Designing a minibinder against a Knr4/Smi1-like protein

The target is a Knr4/Smi1-like domain-containing protein from Micromonosporaceae, and the sequence used here may be just one domain of it.

Target sequence: MRSHNYAERLIDVLGVTQRVVPCSWDAVEEAIGQPIPGDYKTFIGHTGSACIDDRLCVFGPNPSESVDIGHMIESLDQGWQYLRENDVDLPEEFFAEGRRLITFAAVQENYFFWDAREGVAPDDWGVVIVDADLEGWHELDMSATECIYKVMVREIDIKPFGQFFGRTEHDIGFFGTE

The binder is a helical miniprotein of 71 residues.

Starting binder sequence: NKKILRTVRKMRKEVRESVEDVTDKKEARRIANEIVEKYKELNEGDDEGLGKFLDLVVEQFLDVYLATLRQ

The predicted pose of the binder on its target:
């Protein structure tokens, strides 16, 4: 069972408790055919698309394509489709029937995905982090907000990320909603 | 196909290194676009989808990179 208190921890640590960013997930959920996990919606409801410590970008619905979660999901899906159609050797287990990678965040060119599985409630999806060069595929048995929190506070030490998160206090930059 | 991945890695490395000290968003995008066009030309004669994939990869890079510059 996944801990659901990490959205609240993120909101508190980042100092956004009183912030409200109105957004609709309807178009994203319709486009992907899947609900978005509730912990992530809670978190994004306080931040919108934003960048933690000038390094960890989190995506929600946004009028700017460059930071819009729907656009990012479509972009990564197109990339996976091309690579698979051209017989690039990707770990087949992540692309098996009933399983889908749905992106929500990035550190540079290293993308965070929900490991969405048919028959698994969205709130119980795990996370996969895929290295920019597609060599490292890091399965994490945790929610998106747990993953974001633990990367931010360096409880998860994946080599590319350790260089970026040596802070004791954390900062967040917001992207426009119009 | 290992050739696709090697091509993409080389292009991404060149883009990343070329924009590393660039803080102006328009200049960073210009440099990255020049590099992707070079790689598309070097790979003419490959399948028609490779050029589109190279565009996709550079746009993915730029989206995240430019977001960290916050202008």
């Amino acid at each position: 069972m996944r801990s659901h208190n990490y959205a609240e921890r993120l909101i508190d640590v980042l100092g956004v408790t009183q912030r409200v960013v109105p957004c609709s997930w309807d178009a994203v959920e319709e486009a992907i055919g899947q609900p978005i996990p509730g912990d992530y919606k809670t978190f994004i409801g306080h931040t919108g698309s934003a960048c933690i410590d000038d390094r960890l970008c989190v995506f929600g619905p946004n009028p700017s394509e460059s930071v819009d979660i729907g656009h990012m999901i479509e972009s990564l899906d197109q990339g996976w489709q091309y690579l698979r159609e051209n017989d690039v050797d990707l770990p087949e287990e992540f692309f098996a029937e009933g399983r889908r990678l749905i992106t929500f965040a990035a550190v540079q060119e290293n993308y965070f995905f929900w490991d969405a599985r048919e028959g698994v409630a969205p709130d119980d999806w795990g996370v996969v982090i895929v290295d920019a060069d597609l060599e490292g595929w890091h399965e994490l048995d945790m929610s998106a907000t747990e993953c974001i929190y633990k990367v931010m506070v360096r409880e998860i030490d994946i080599k590319p990320f350790g260089q970026f998160f040596g802070r004791t206090e954390h900062d967040i930059g917001f992207f426009g909603t119009e | 196909n290992k050739k696709i991945l090697r091509t993409v890695r080389k292009m991404r490395k060149e883009v990343r290194e070329s924009v590393e000290d660039v803080t102006d968003k328009k200049e960073a995008r210009r440099i990255a676009n020049e590099i992707v066009e070079k790689y598309k030309e070097l790979n003419e004669g490959d399948d028609e989808g490779l050029g589109k994939f190279l565009d996709l990869v550079v746009e993915q890079f730029l989206d995240v990179y430019l977001a960290t510059l916050r202008q």

The site on the target includes a helical stretch bearing Ser75, Gln78, Gly79, Tyr82 and Leu83, strand residues such as Tyr111 and Phe175, and loops carrying the acidic Glu109, Asp133 and Glu135. The binder meets it mainly with its first and third helices.

Every structure and outcome here is computed, and none comes from an experiment. Each step makes a mutation in the binder and compares it with the baseline, the best design up to that point.

1. What does an added hydroxyl do in Phe53Tyr? Phe53, on the binder's third helix, rests against the target's Gly79, Tyr82 and Leu83. The mutation is predicted to stabilize the complex, and Tyr53 joins the baseline. The new ring has the same neighbours, and glycine's lack of a side chain plausibly leaves room for either aromatic residue. No hydrogen bond appears for the hydroxyl, so the contacts do not explain the gain.

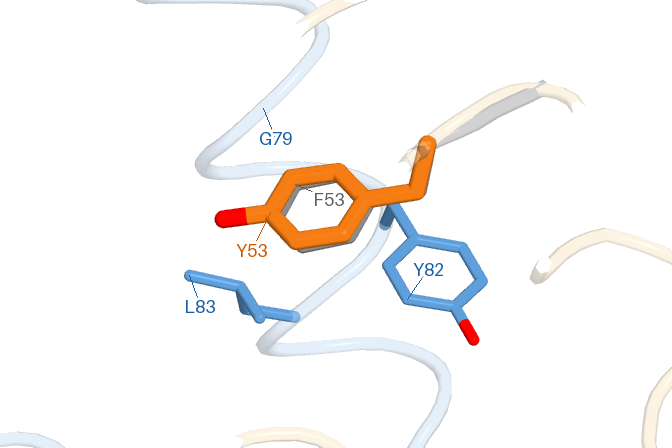
Phe53Tyr beside Gly79, Tyr82 and Leu83, with the old side chain in gray, the new one in orange and target residues in blue. The close-ups each come from a single predicted structure, whose polar contacts are dashed; the text follows the consensus of the predictions, so the two can differ.

2. How does the longer side chain of Val15Met fare? Val15 lies in the first helix and has no lasting contact with the target. Predicted affinity is about the same, and valine stays. Methionine does not engage the target either, which probably explains the indifference. Elsewhere, the binder's Arg9 adjusts its contacts and its Gln60 loses a backbone hydrogen bond to the target's Tyr111, with no clear net effect.

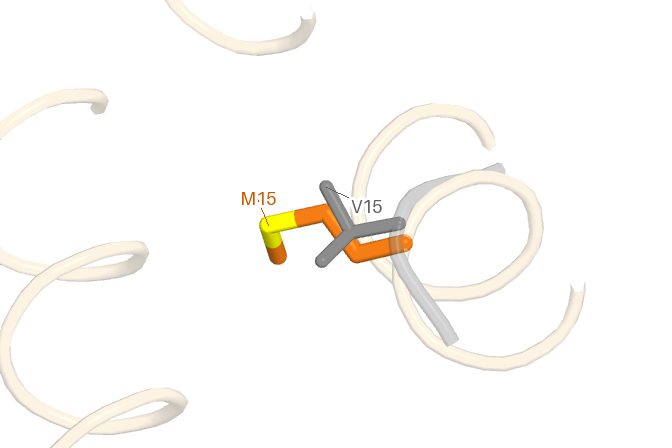
Val15Met, with no target residue near enough to draw.

3. What if one positive residue replaces another, as in Arg12Lys? In the baseline, this first-helix arginine touches the target's Ala132, hydrogen bonds to its backbone and forms a salt bridge with Asp133. By the model, the design is about as likely to bind as before, so arginine remains. Lysine keeps the hydrogen bond and leans on the target's Glu109, but lacks the salt bridge, suggesting that this ion pair adds little.

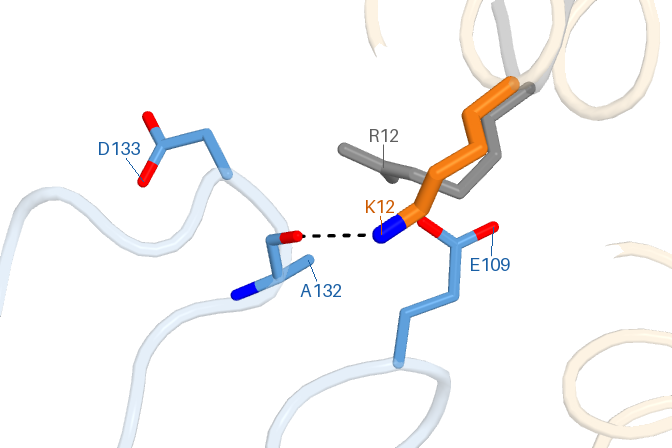
Arg12Lys with the target's Glu109, Ala132 and Asp133.

4. What follows from Gln60Pro in the third helix? Gln60 hydrogen bonds to both the side chain and the backbone of the target's Ser75, and has a backbone hydrogen bond with Tyr111. The modelled interface deteriorates sharply, and the mutation is dropped. Proline makes none of these bonds and only grazes the target's Met72 and Tyr111. The binder's Arg12, Thr68 and Arg70 lose contacts too. Proline lacks a backbone NH and tends to bend helices, so lost bonds and a disturbed helix may both contribute.

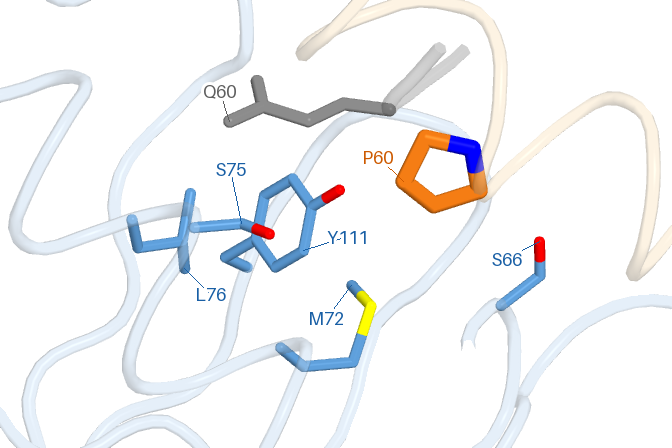
Gln60Pro among the target's Ser66, Met72, Ser75, Leu76 and Tyr111.

5. Does the binder's last residue matter when changed by Gln71His? Gln71 ends the tail and holds no steady contact with the target. The mutation is expected neither to help nor to hurt, and is left behind. Histidine also finds no partner, so its ring presumably has little to influence.

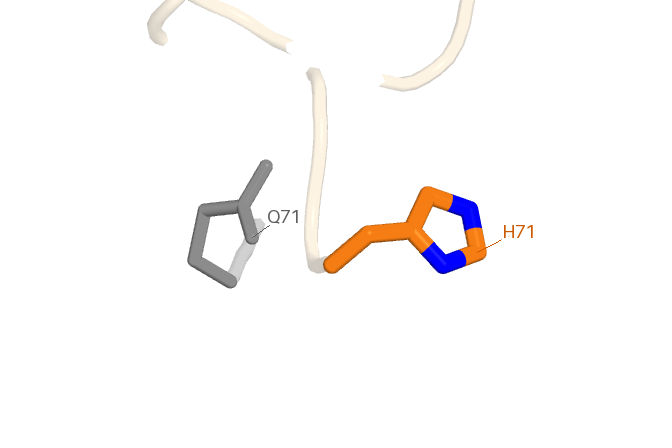
Gln71His, with no target residue within drawing range.

6. How does Arg9Lys sit with the target's acidic loop? Arg9, on the first helix, lies against Asp133 and forms salt bridges with it and Glu135. Predicted affinity hardly moves, and the baseline keeps arginine. Lysine reproduces these contacts, so the particular shape of arginine's charged group seems unnecessary.

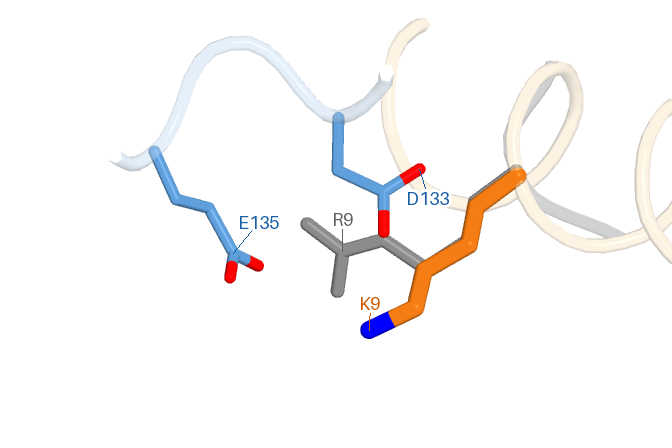
Arg9Lys next to the target's Asp133 and Glu135.

7. What happens when Leu56Asp puts a charge on the third helix? Leu56 nestles against the target's Ser75 and Gln78. The design is less likely to bind, by the model, and leucine is retained. Aspartate only brushes Gln78, and the binder's nearby Gln60 loses its hydrogen bond to the Ser75 backbone. Although these target residues are polar, leucine probably covers their surface well, whereas a short carboxylate fills less space and is costly to shield from water.

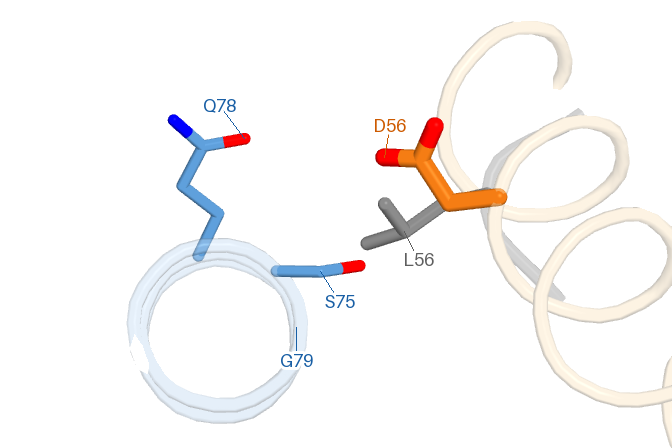
Leu56Asp facing the target's Ser75, Gln78 and Gly79.

8. And what of Arg70Lys in the tail? Arg70 forms salt bridges with the target's Asp54 and Asp171, hydrogen bonds to the Cys51 backbone and touches Gly173. The modelled interface is of much the same quality, and the baseline stands. Lysine retains only the Asp54 salt bridge. The other contacts may be worth little because a chain end can move freely.

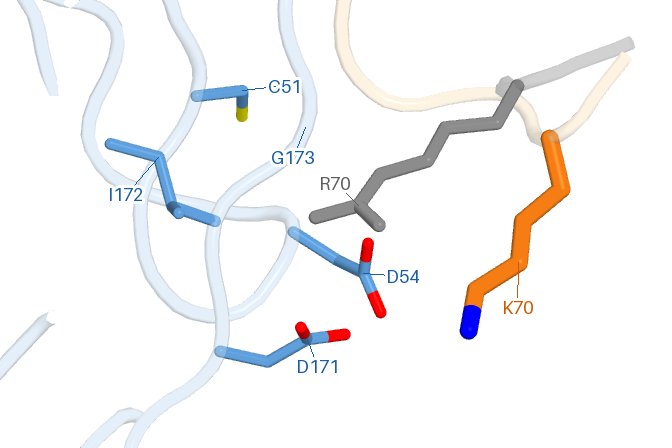
Arg70Lys with the target's Cys51, Asp54, Asp171, Ile172 and Gly173.

9. How is a small polar group received in Ala67Ser? Ala67, late in the third helix, sits against the target's Phe175. The mutation is predicted to leave the complex about as stable, and is not adopted. Serine touches the same ring, so either small side chain appears to fit.

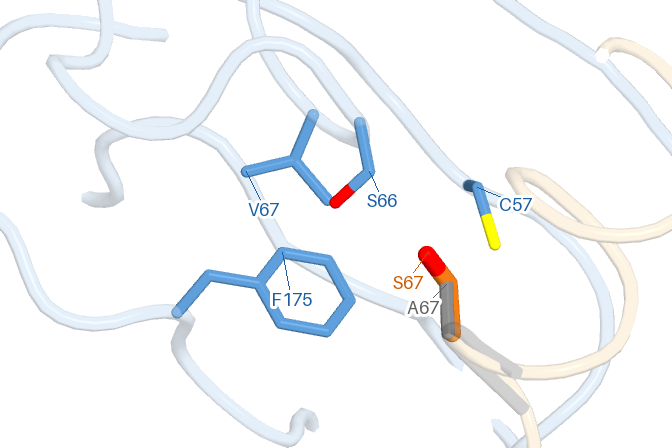
Ala67Ser near the target's Cys57, Ser66, Val67 and Phe175.

10. What comes of shortening and neutralizing a side chain with Arg9Thr? Arg9 still touches the target's Asp133 and pairs with the charges of Asp133 and Glu135. Predicted affinity is essentially unchanged, and arginine stays. Threonine scarcely reaches Asp133 and forms no salt bridge. Such ion pairs may do little more than repay the cost of taking their charges out of water.

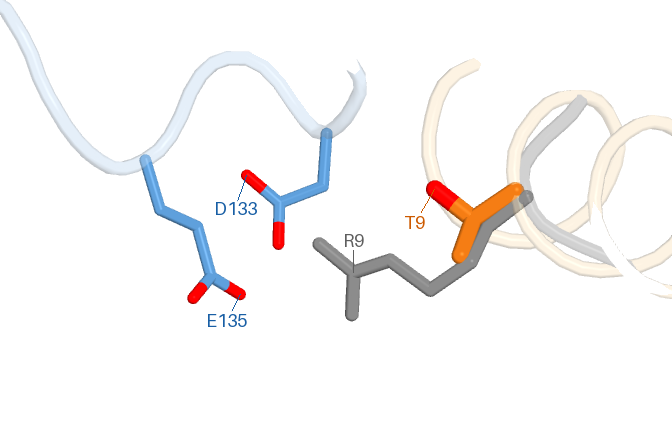
Arg9Thr opposite the target's Asp133 and Glu135.

11. Where does a short, neutral amide lead in Arg12Asn? Arg12 has its salt bridge to the target's Asp133, along with packing and a backbone hydrogen bond at Ala132. The modelled interface improves, and Asn12 enters the baseline alongside Tyr53. Asparagine hydrogen bonds to Asp133. The binder's Leu5 now reaches the target's Leu134, while Arg9 trades its Asp133 salt bridge for a hydrogen bond to that residue's backbone and packs against Glu135. That Arg9 shift also occurs with Lys12, without benefit, so the likelier explanation is that a shorter polar residue lets the helix settle against the loop.

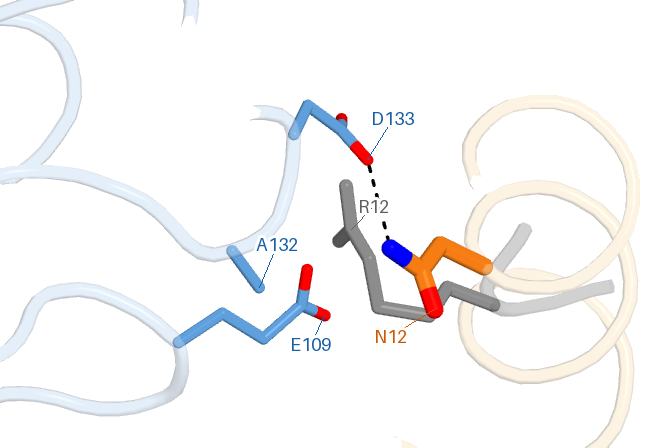
Arg12Asn with the target's Glu109, Ala132 and Asp133.

12. What does reversing a charge with Arg9Glu bring? Arg9 now touches the target's Asp133 and Glu135, hydrogen bonding to the backbone of the former and forming a salt bridge with the latter. The mutation is expected to hurt severely and is discarded. Glutamate holds no steady contact, and the binder's Leu5, Asn12 and Arg16 lose contacts as well. Its Glu59 also ends up near the like-charged Glu65 of the target. Since threonine is tolerated, albeit on the earlier baseline, repulsion from the acidic loop is a likelier cause than the missing salt bridge.

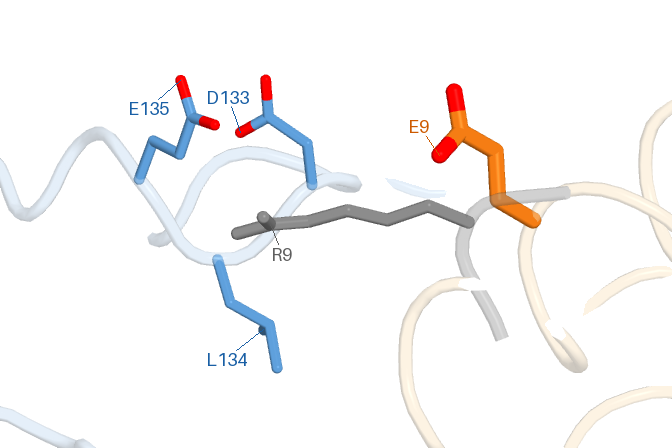
Arg9Glu beside the target's Asp133, Leu134 and Glu135.

13. Does Tyr39Ile in the second helix affect the interface? Tyr39 has no stable contact with the target. By the model, binding is about equally likely, and tyrosine is kept. Isoleucine also stays clear of the target. A backbone hydrogen bond between the binder's Leu50 and the target's Tyr82 replaces one from the binder's Asp47, and its Arg16 stops packing against Glu109, apparently at little overall cost.

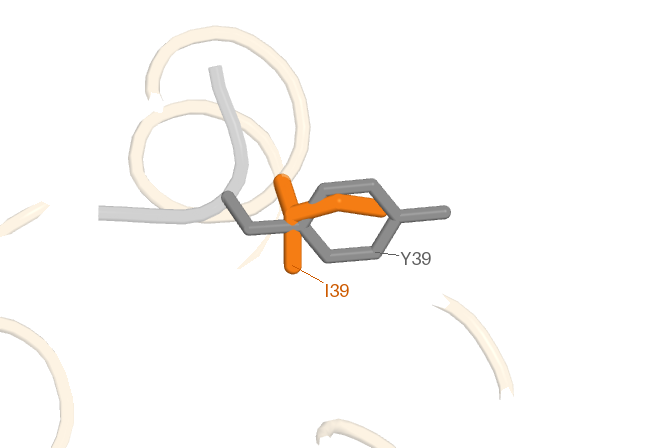
Tyr39Ile, with no target residue close enough to show.

14. What difference does one carbon make in Ile4Val? Ile4, early in the first helix, contacts the target's Tyr82, Asn86 and Val88. Predicted affinity holds about steady, and isoleucine remains. Valine loses Asn86 but keeps Tyr82 and Val88, suggesting that the hydrophobic part of the contact counts for more.

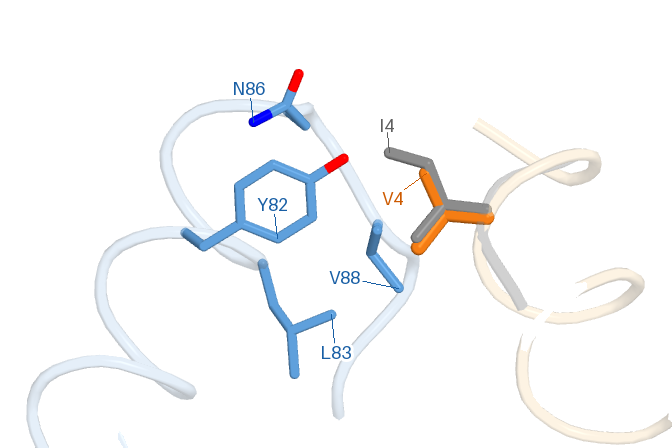
Ile4Val with the target's Tyr82, Leu83, Asn86 and Val88.

15. How does the charge swap Glu41Arg play out? Glu41, on the second helix, makes no regular contact with the target. No appreciable effect is predicted, and the mutation is not carried forward. Arginine does not engage the target either, so charge here probably has no close partner to attract or repel.

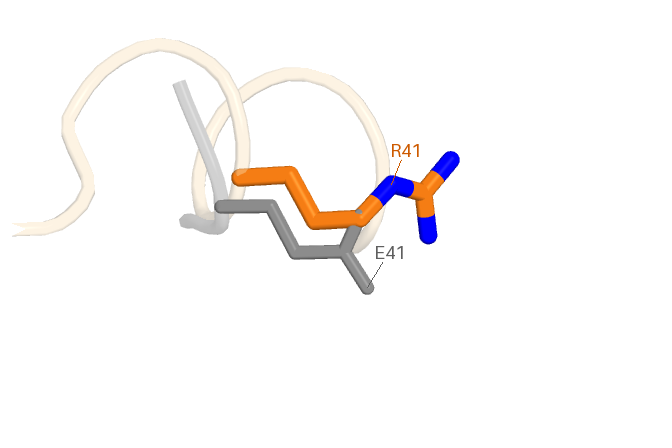
Glu41Arg, with no target residue nearby to draw.

The best design overall is the one from step 11, Phe53Tyr + Arg12Asn. It is more likely to bind than the starting design, by the model, and its interface is predicted with confidence.

Final binder sequence: NKKILRTVRKMNKEVRESVEDVTDKKEARRIANEIVEKYKELNEGDDEGLGKYLDLVVEQFLDVYLATLRQ

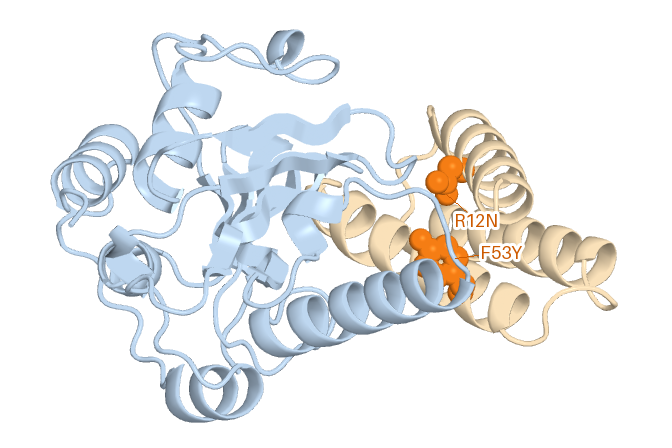
The final complex, with the target in pale blue, the binder in pale orange and the changed side chains, Asn12 and Tyr53, as orange spheres.

So what does this target want? Along the binder's third helix, the predictions favor tyrosine over phenylalanine at 53, against the target's Gly79, Tyr82 and Leu83. They favor hydrophobic leucine over aspartate at 56, and a helix-compatible hydrogen bonder, glutamine, over proline at 60, facing Ser75. Small alanine or serine serves at 67.

On the first helix, they favor short, neutral asparagine over arginine or lysine at 12, facing the target's Asp133, and accept branched hydrophobic isoleucine or valine at 4. Position 9 takes arginine, lysine or threonine, while a negative charge there is the thing to avoid. Binder positions 15, 39, 41, 70 and 71 look indifferent to the changes tried, and other contacting residues, such as Leu5, Arg16 and Val64, remain untested.